# Designing a minibinder against a DUF2914 domain-containing protein

Our target is a DUF2914 domain-containing protein from Balneolaceae.

Here is its sequence: MKKITLTLVFISLFAISELHAQQQLELSTIQFGTAVENRELVGADSTFSTDVGTVFCYTHVTGGQDTTEIAHVWYYQDEEKARVSLGVRSSDWRTWSSKKILPTWAGEWNVRVEDAEGNVLGSSSFIINE

And here is our starting minibinder: QYYLKPPEGASPEKKLEYLYDQIEKHKEYLATNSEKARIVREEIIKYALEQAKKHNDPKIIKSAEFVIEEALSLQ

Predicted complex (target, then binder):
């Protein structure tokens, strides 16, 4: 085997290693608010009234690729109320979902963020006050 | 058969919550153009209106509006 051939194999193994290190999907931030305008969260808070109408869950995800997907899983007092699949199109991506909140749904809400395999990337809670 | 009648003994709040949850659960079916899906959507709307008329309570009225709006959005 010639020296040039061994060098190409070594470079290829190094490049493969770098690709694997760049594929870790992570949840950077998760926030709640009252709207999304111009791709920015509006009315950010952790508490809302039963009159809020709709709450938005705004997530910043890193380490994704063009084909990556996540899910926002909405829970009311530990009961799953919605599961929203969302595309992640780059290694630094912001995406959101929203949920209509019935006036009778006071209490604790949680959104769990999952990857395509169902692994939990993170979660956060908000409170609906009467 | 998609008969989505709320439990008879439930409070008005729980009846409307049940209807909302059933619309979300069966959204794909309820959005079809079938005659059965149309009848179910119309029954949900009628029931929510009856609850709003029967109870003079802003929370119940608003919840009924959400149910009606969700049912009307399917199509």
């Amino acid at each position: 085997m010639k020296k040039i051939t061994l060098t190409l194999v070594f470079i290829s193994l190094f490049a493969i290693s770098e690709l694997h290190a760049q594929q870790q999907l992570e949840l950077s931030t998760i926030q709640f608010g009252t709207a999304v305008e111009n791709r920015e969260l509006v009315g950010a808070d952790s508490t809302f009234s039963t009159d809020v109408g709709t709450v938005f869950c705004y997530t910043h995800v890193t380490g994704g690729q063009d084909t990556t997907e996540i899910a926002h899983v909405w829970y009311y007092q530990d009961e799953e109320k919605a599961r929203v699949s969302l595309g992640v199109r780059s290694s630094d991506w912001r995406t959101w979902s929203s949920k209509k909140i019935l006036p009778t749904w006071a209490g604790e809400w949680n959104v769990r963020v999952e990857d395509a395999e169902g692994n939990v990337l993170g979660s956060s809670s908000f409170i609906i006050n009467e | 058969q998609y008969y989505l009648k709320p439990p008879e003994g439930a409070s008005p709040e729980k009846k409307l919550e049940y209807l909302y949850d059933q619309i979300e659960k069966h959204k794909e079916y309820l959005a079809t153009n079938s005659e059965k899906a149309r009848i179910v959507r119309e029954e949900i709307i009628k029931y929510a209106l009856e609850q709003a008329k029967k109870h003079n309570d802003p929370k119940i009225i608003k919840s009924a509006e959400f149910v009606i709006e969700e049912a009307l959005s399917l199509q």

Every structure and outcome we discuss is a computed prediction, untested by experiment.

## Design 1: F66E

The F66E substitution is predicted to compromise affinity for the target. It trades an aromatic ring in the binder's fourth helix for a negative charge. Neither version settles into a reliable pose, so we have no contacts to explain the result. The starting sequence remains our reference, the design to beat.

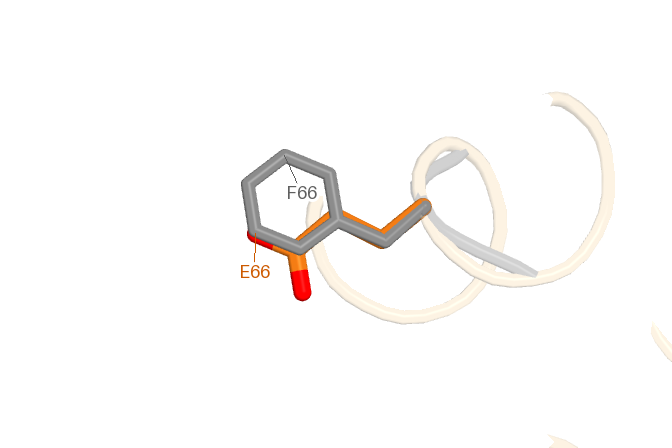
F66E with the old binder laid onto the new pose and no target residue close enough to draw; in these close-ups, old side chains are gray, new ones orange and target residues blue. Only one of the repeated predictions is pictured each time, with dashes for its possible hydrogen bonds; a bond that most other predictions lack is treated as absent in the text.

## Design 2: E8K and Y20L

Next come E8K and Y20L, predicted to be a large improvement on the reference. We now have a pose to examine. L20, in the binder's first helix, nestles against the target's K100, L102 and W105, while K8 sits in a loop without lasting target contact. Leucine plausibly suits that largely nonpolar patch, but the substitutions arrive together, so we cannot divide the credit. We carry both forward.

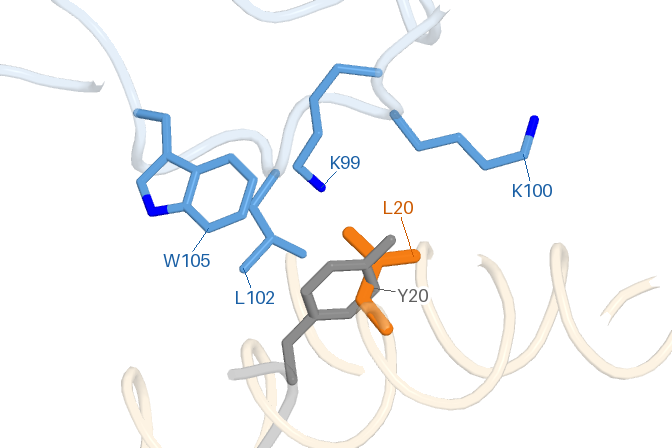
Y20L beside the target's K99, K100, L102 and W105.

## Design 3: V40L and S63Q

The V40L and S63Q variant is predicted to bind far worse than the reference. Position 40, in the third helix, makes no persistent target contact with either residue. In the fourth helix, S63 only grazes the target's L102, P103 and T104, whereas glutamine rests against T104 and hydrogen-bonds to it. Meanwhile, the binder's K59 loses its salt bridge to the target's E130. Notice that a new hydrogen bond does not guarantee a better design.

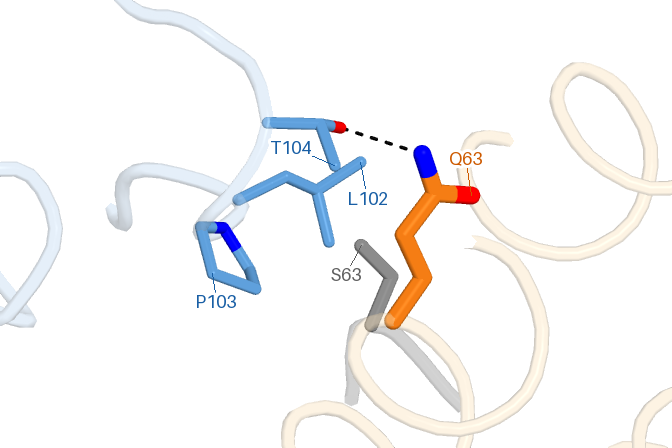
S63Q with the target's L102, P103 and T104.

## Design 4: E13N and L20Y

Together, E13N and L20Y sharply reduce predicted affinity. Both lie in the first helix. N13 still touches the target's T104 but lacks the hydrogen bond E13 makes, and tyrosine meets the same residues as leucine. Around them, contacts shuffle: the binder's D21 gains a salt bridge to the target's K81, while its K14 loses one to E79. Perhaps the larger ring shifts the helix, though either substitution could be responsible.

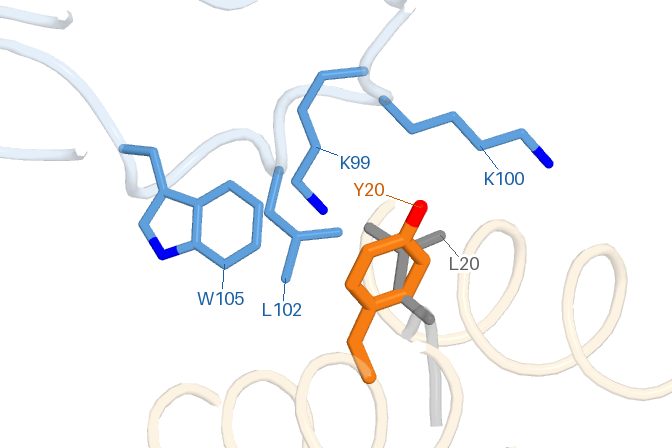
L20Y next to the target's K99, K100, L102 and W105.

## Design 5: E17D and S63L

With E17D and S63L, the prediction is a large step back from the reference. The binder's E17 normally lies against the target's K81 and W105, forming a salt bridge with K81, but this variant has no dependable pose. Aspartate may be too short for that job, or leucine too bulky where serine just brushes the target.

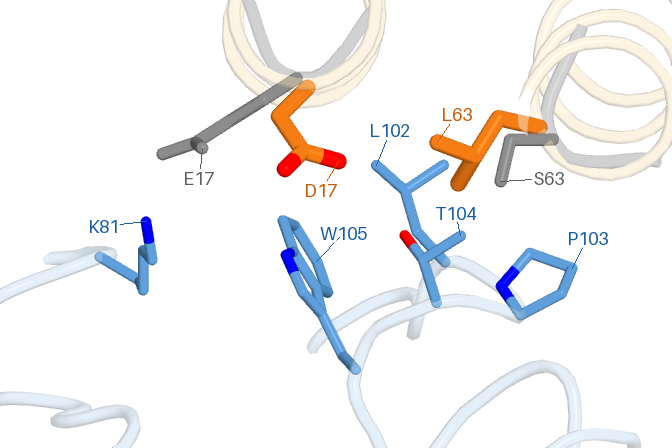
E17D and S63L laid onto the earlier design's pose, with the target's K81, L102, P103, T104 and W105.

## Design 6: N33P and E69K

The N33P and E69K variant is predicted to be a better binder than the reference. Neither position, one in a loop and one in the fourth helix, contacts the target consistently before or after, and the binder's K59 even loses its bridge to the target's E130. So the contacts don't explain the gain. Proline might stiffen the loop, or the added positive charge might help. This becomes our reference.

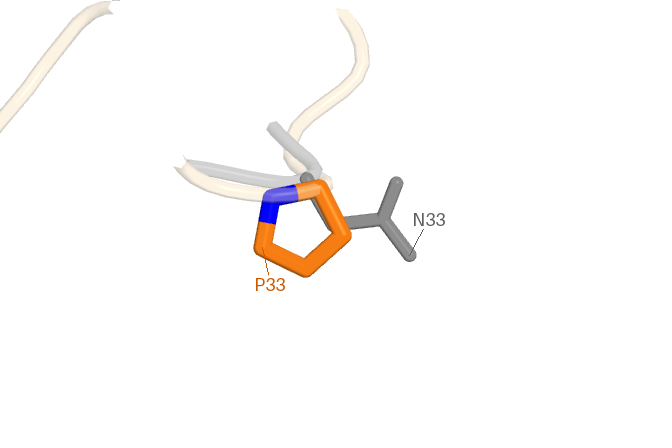
N33P, with no target residue near enough to draw.

## Design 7: H26N

The H26N substitution leaves predicted affinity about where it is. Neither histidine nor asparagine engages the target from this binder loop, which may be why the exchange matters so little. We keep H26.

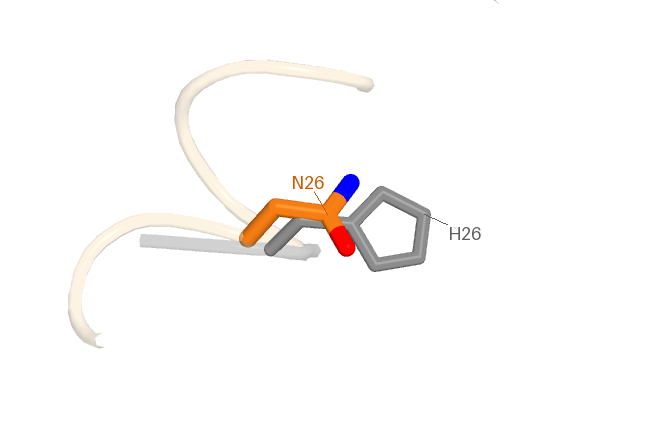
H26N, with no target residue within drawing range.

## Design 8: E17Y

For E17Y, we get a steep predicted decline from the reference. Glutamate sits near the target's E79, a like charge, but it also pairs with K81 and leans on W105. With tyrosine, the binder no longer has a reliable pose. The likely lesson is that the salt bridge and slimmer shape are worth more than relief from that repulsion.

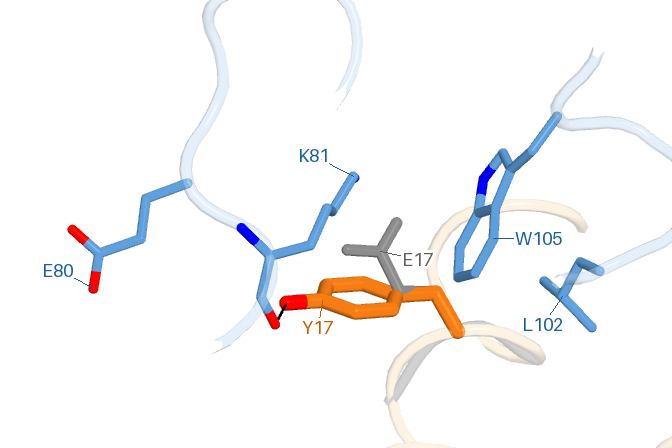
E17Y among the target's E80, K81, L102 and W105.

## Design 9: L20Q

The L20Q variant is expected to bind the target far more weakly than the reference. Of leucine's partners on the target, K100, L102 and W105, glutamine keeps only L102. The binder's E24 also loses its hydrogen bond to the K100 backbone. K59 regains its bridge to the target's E130, and S63 bonds to the T104 backbone, but these do not compensate. A polar amide seems a poor match for this greasy patch.

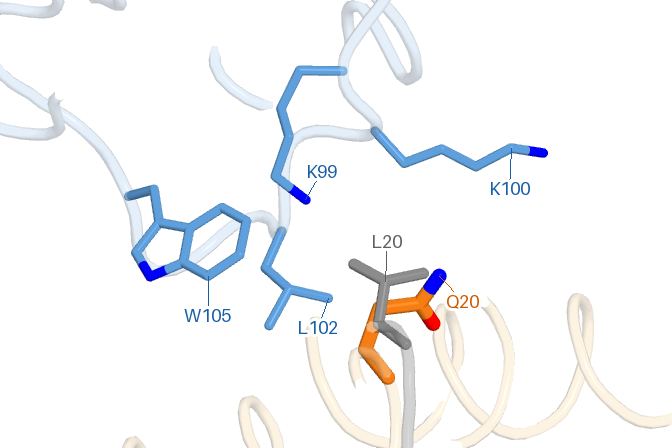
L20Q alongside the target's K99, K100, L102 and W105.

## Design 10: L20Y and F66M

Combining L20Y with F66M is predicted to compromise affinity severely. This time, tyrosine reaches the target's K100 and L102 but misses W105. And look at the binder's position 66: phenylalanine spreads across the target's G53, K100, I101, L102 and P103, while methionine holds only L102. A broad, flat ring probably covers this surface better than a flexible chain, although we cannot separate the two effects.

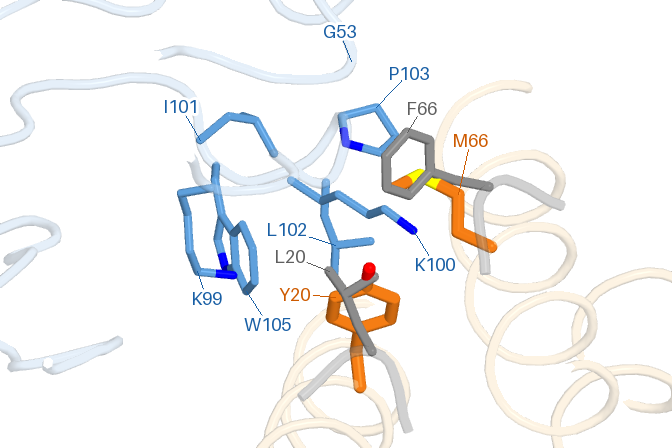
F66M and L20Y with the target's G53, K99, K100, I101, L102, P103 and W105.

## Design 11: K27P

Now K27P, a predicted improvement on the reference. In the binder's second helix, K27 puts a positive charge near the target's K100. Proline removes that charge and makes no lasting target contact itself. Elsewhere, the binder's E13 gains a hydrogen bond to W105, while F66 loses touch with I101. Reduced repulsion is a reasonable explanation, though proline may also reshape the backbone. We carry P27 forward.

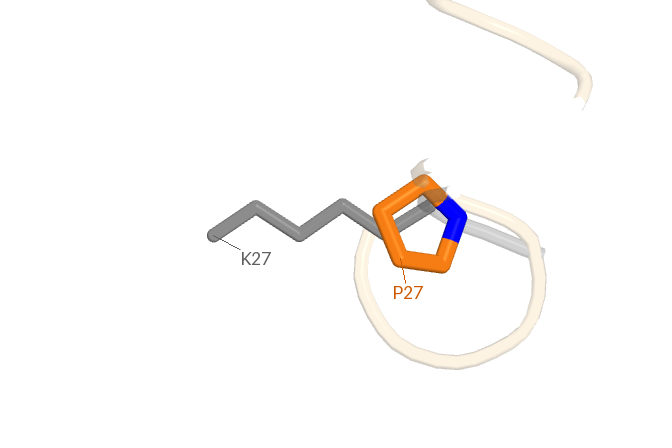
K27P, with no target residue close enough to show.

## Design 12: E17M and D21N

The E17M and D21N variant is modelled as a much worse binder than the reference. Methionine preserves the packing against the target's K81 and W105 but cannot form the salt bridge. Position 21 merely skims the target's K99 either way. The binder also loses the bond from E13 to T104 and the bridge from K14 to E79. Both substitutions remove negative charge beside target lysines, which may be the problem.

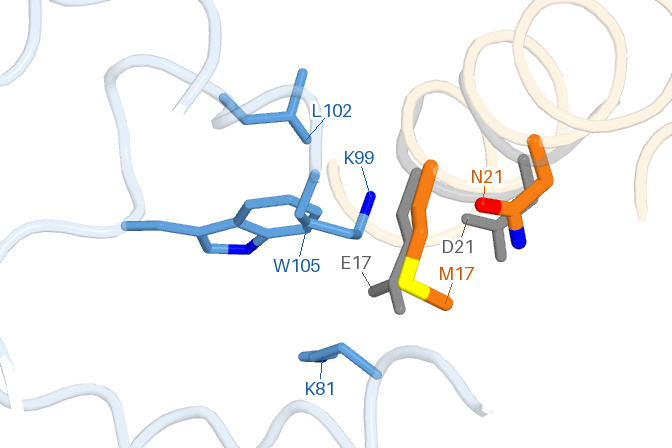
E17M and D21N near the target's K81, K99, L102 and W105.

## Design 13: L20Q and D21Q

The L20Q and D21Q substitutions are predicted to cost a great deal of affinity. Again, Q20 retains only the target's L102, and position 21 trades a glancing contact with K99 for one with K81. The binder's S63 gains a hydrogen bond to T104, but E13 and E24 lose theirs to the target. Since L20Q alone already does badly, we learn little about position 21.

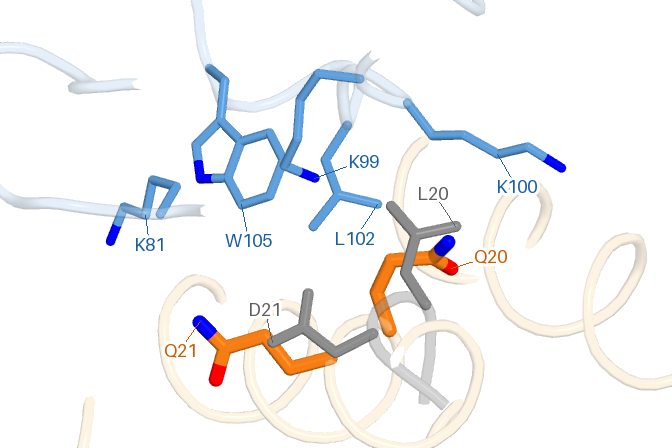
L20Q and D21Q with the target's K81, K99, K100, L102 and W105.

## Design 14: S63I

For S63I, the prediction is a regression from the reference. Isoleucine presses against the target's L102 and T104, which serine hardly reaches, and the binder's F66 recovers its contact with I101. But E13 loses its hydrogen bonds to the target's T104 and W105, and K62 its salt bridge to D51. The extra bulk appears to disturb the polar contacts around it.

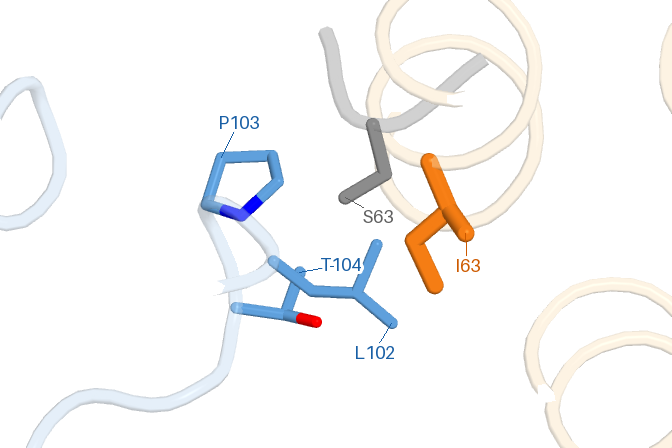
S63I beside the target's L102, P103 and T104.

## Design 15: L20A

The L20A variant is predicted to bind far less well than the reference. Alanine scarcely reaches the target's K100 and L102 and loses W105 altogether. The binder's E13 also gives up its bonds to T104 and W105. So being nonpolar is apparently not enough here: the side chain must also fill the space.

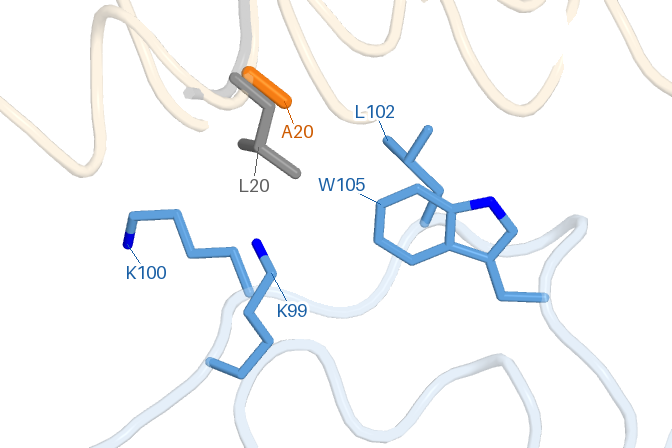
L20A facing the target's K99, K100, L102 and W105.

## Design 16: K59H and S63W

The K59H and S63W substitutions lower predicted affinity markedly, leaving no trustworthy pose. In the current reference, the binder's K59 bridges to the target's E130, a role that mostly neutral histidine would fill poorly. Tryptophan may also crowd the target's loop at L102 to T104. Either could contribute, and we keep neither.

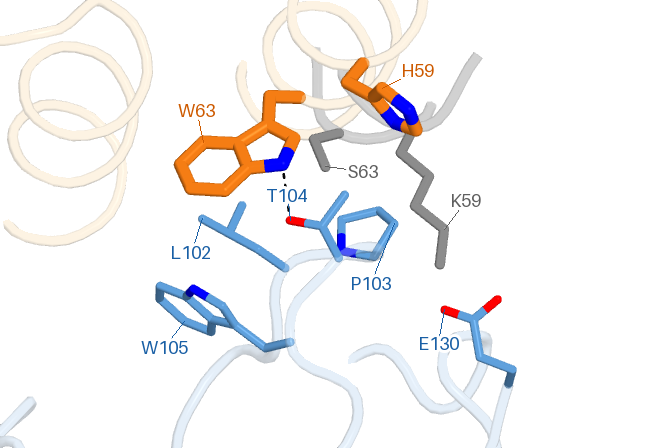
S63W and K59H with the target's L102, P103, T104, W105 and E130.

## What the predictions favor

Our best overall is design 11, carrying E8K, Y20L, K27P, N33P and E69K. It is predicted to bind far better than the start, with a confidently modelled interface.

Here is its sequence: QYYLKPPKGASPEKKLEYLLDQIEKHPEYLATPSEKARIVREEIIKYALEQAKKHNDPKIIKSAEFVIKEALSLQ

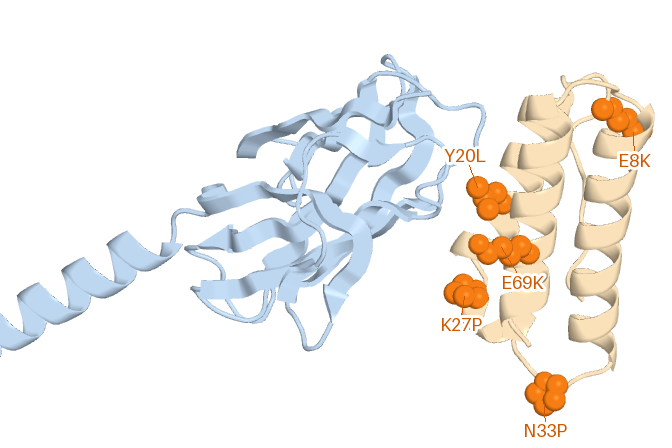
The whole final complex, with the target pale blue, the binder pale orange and side chains that differ from the start as orange spheres.

So what does this target want? The predictions favor a binder whose first and fourth helices meet the target's stretch from K99 to W105. At the center, they favor a medium-sized hydrophobic side chain, L20, against K100, L102 and W105. Beside it, the aromatic F66 covers G53, K100, L102 and P103, though we never change it alone in a well-defined pose.

Around that core, they favor complementary polar groups. The binder's E17 pairs with the target's K81, and E13 hydrogen-bonds to T104 and W105. E24 pairs with K99 and bonds to the K100 backbone, while E70 pairs with K100. The binder's K14, K59 and K62 meet the target's E79, E130 and D51, respectively. Most of these are never varied on their own, and the K59 bridge comes and goes.

Finally, the predictions argue against shrinking position 20 or making it polar, against giving up glutamate at 17, and against placing a positive charge near the target's K100. And they favor keeping position 63 small, since every design that enlarges it fares worse, even when it gains contacts.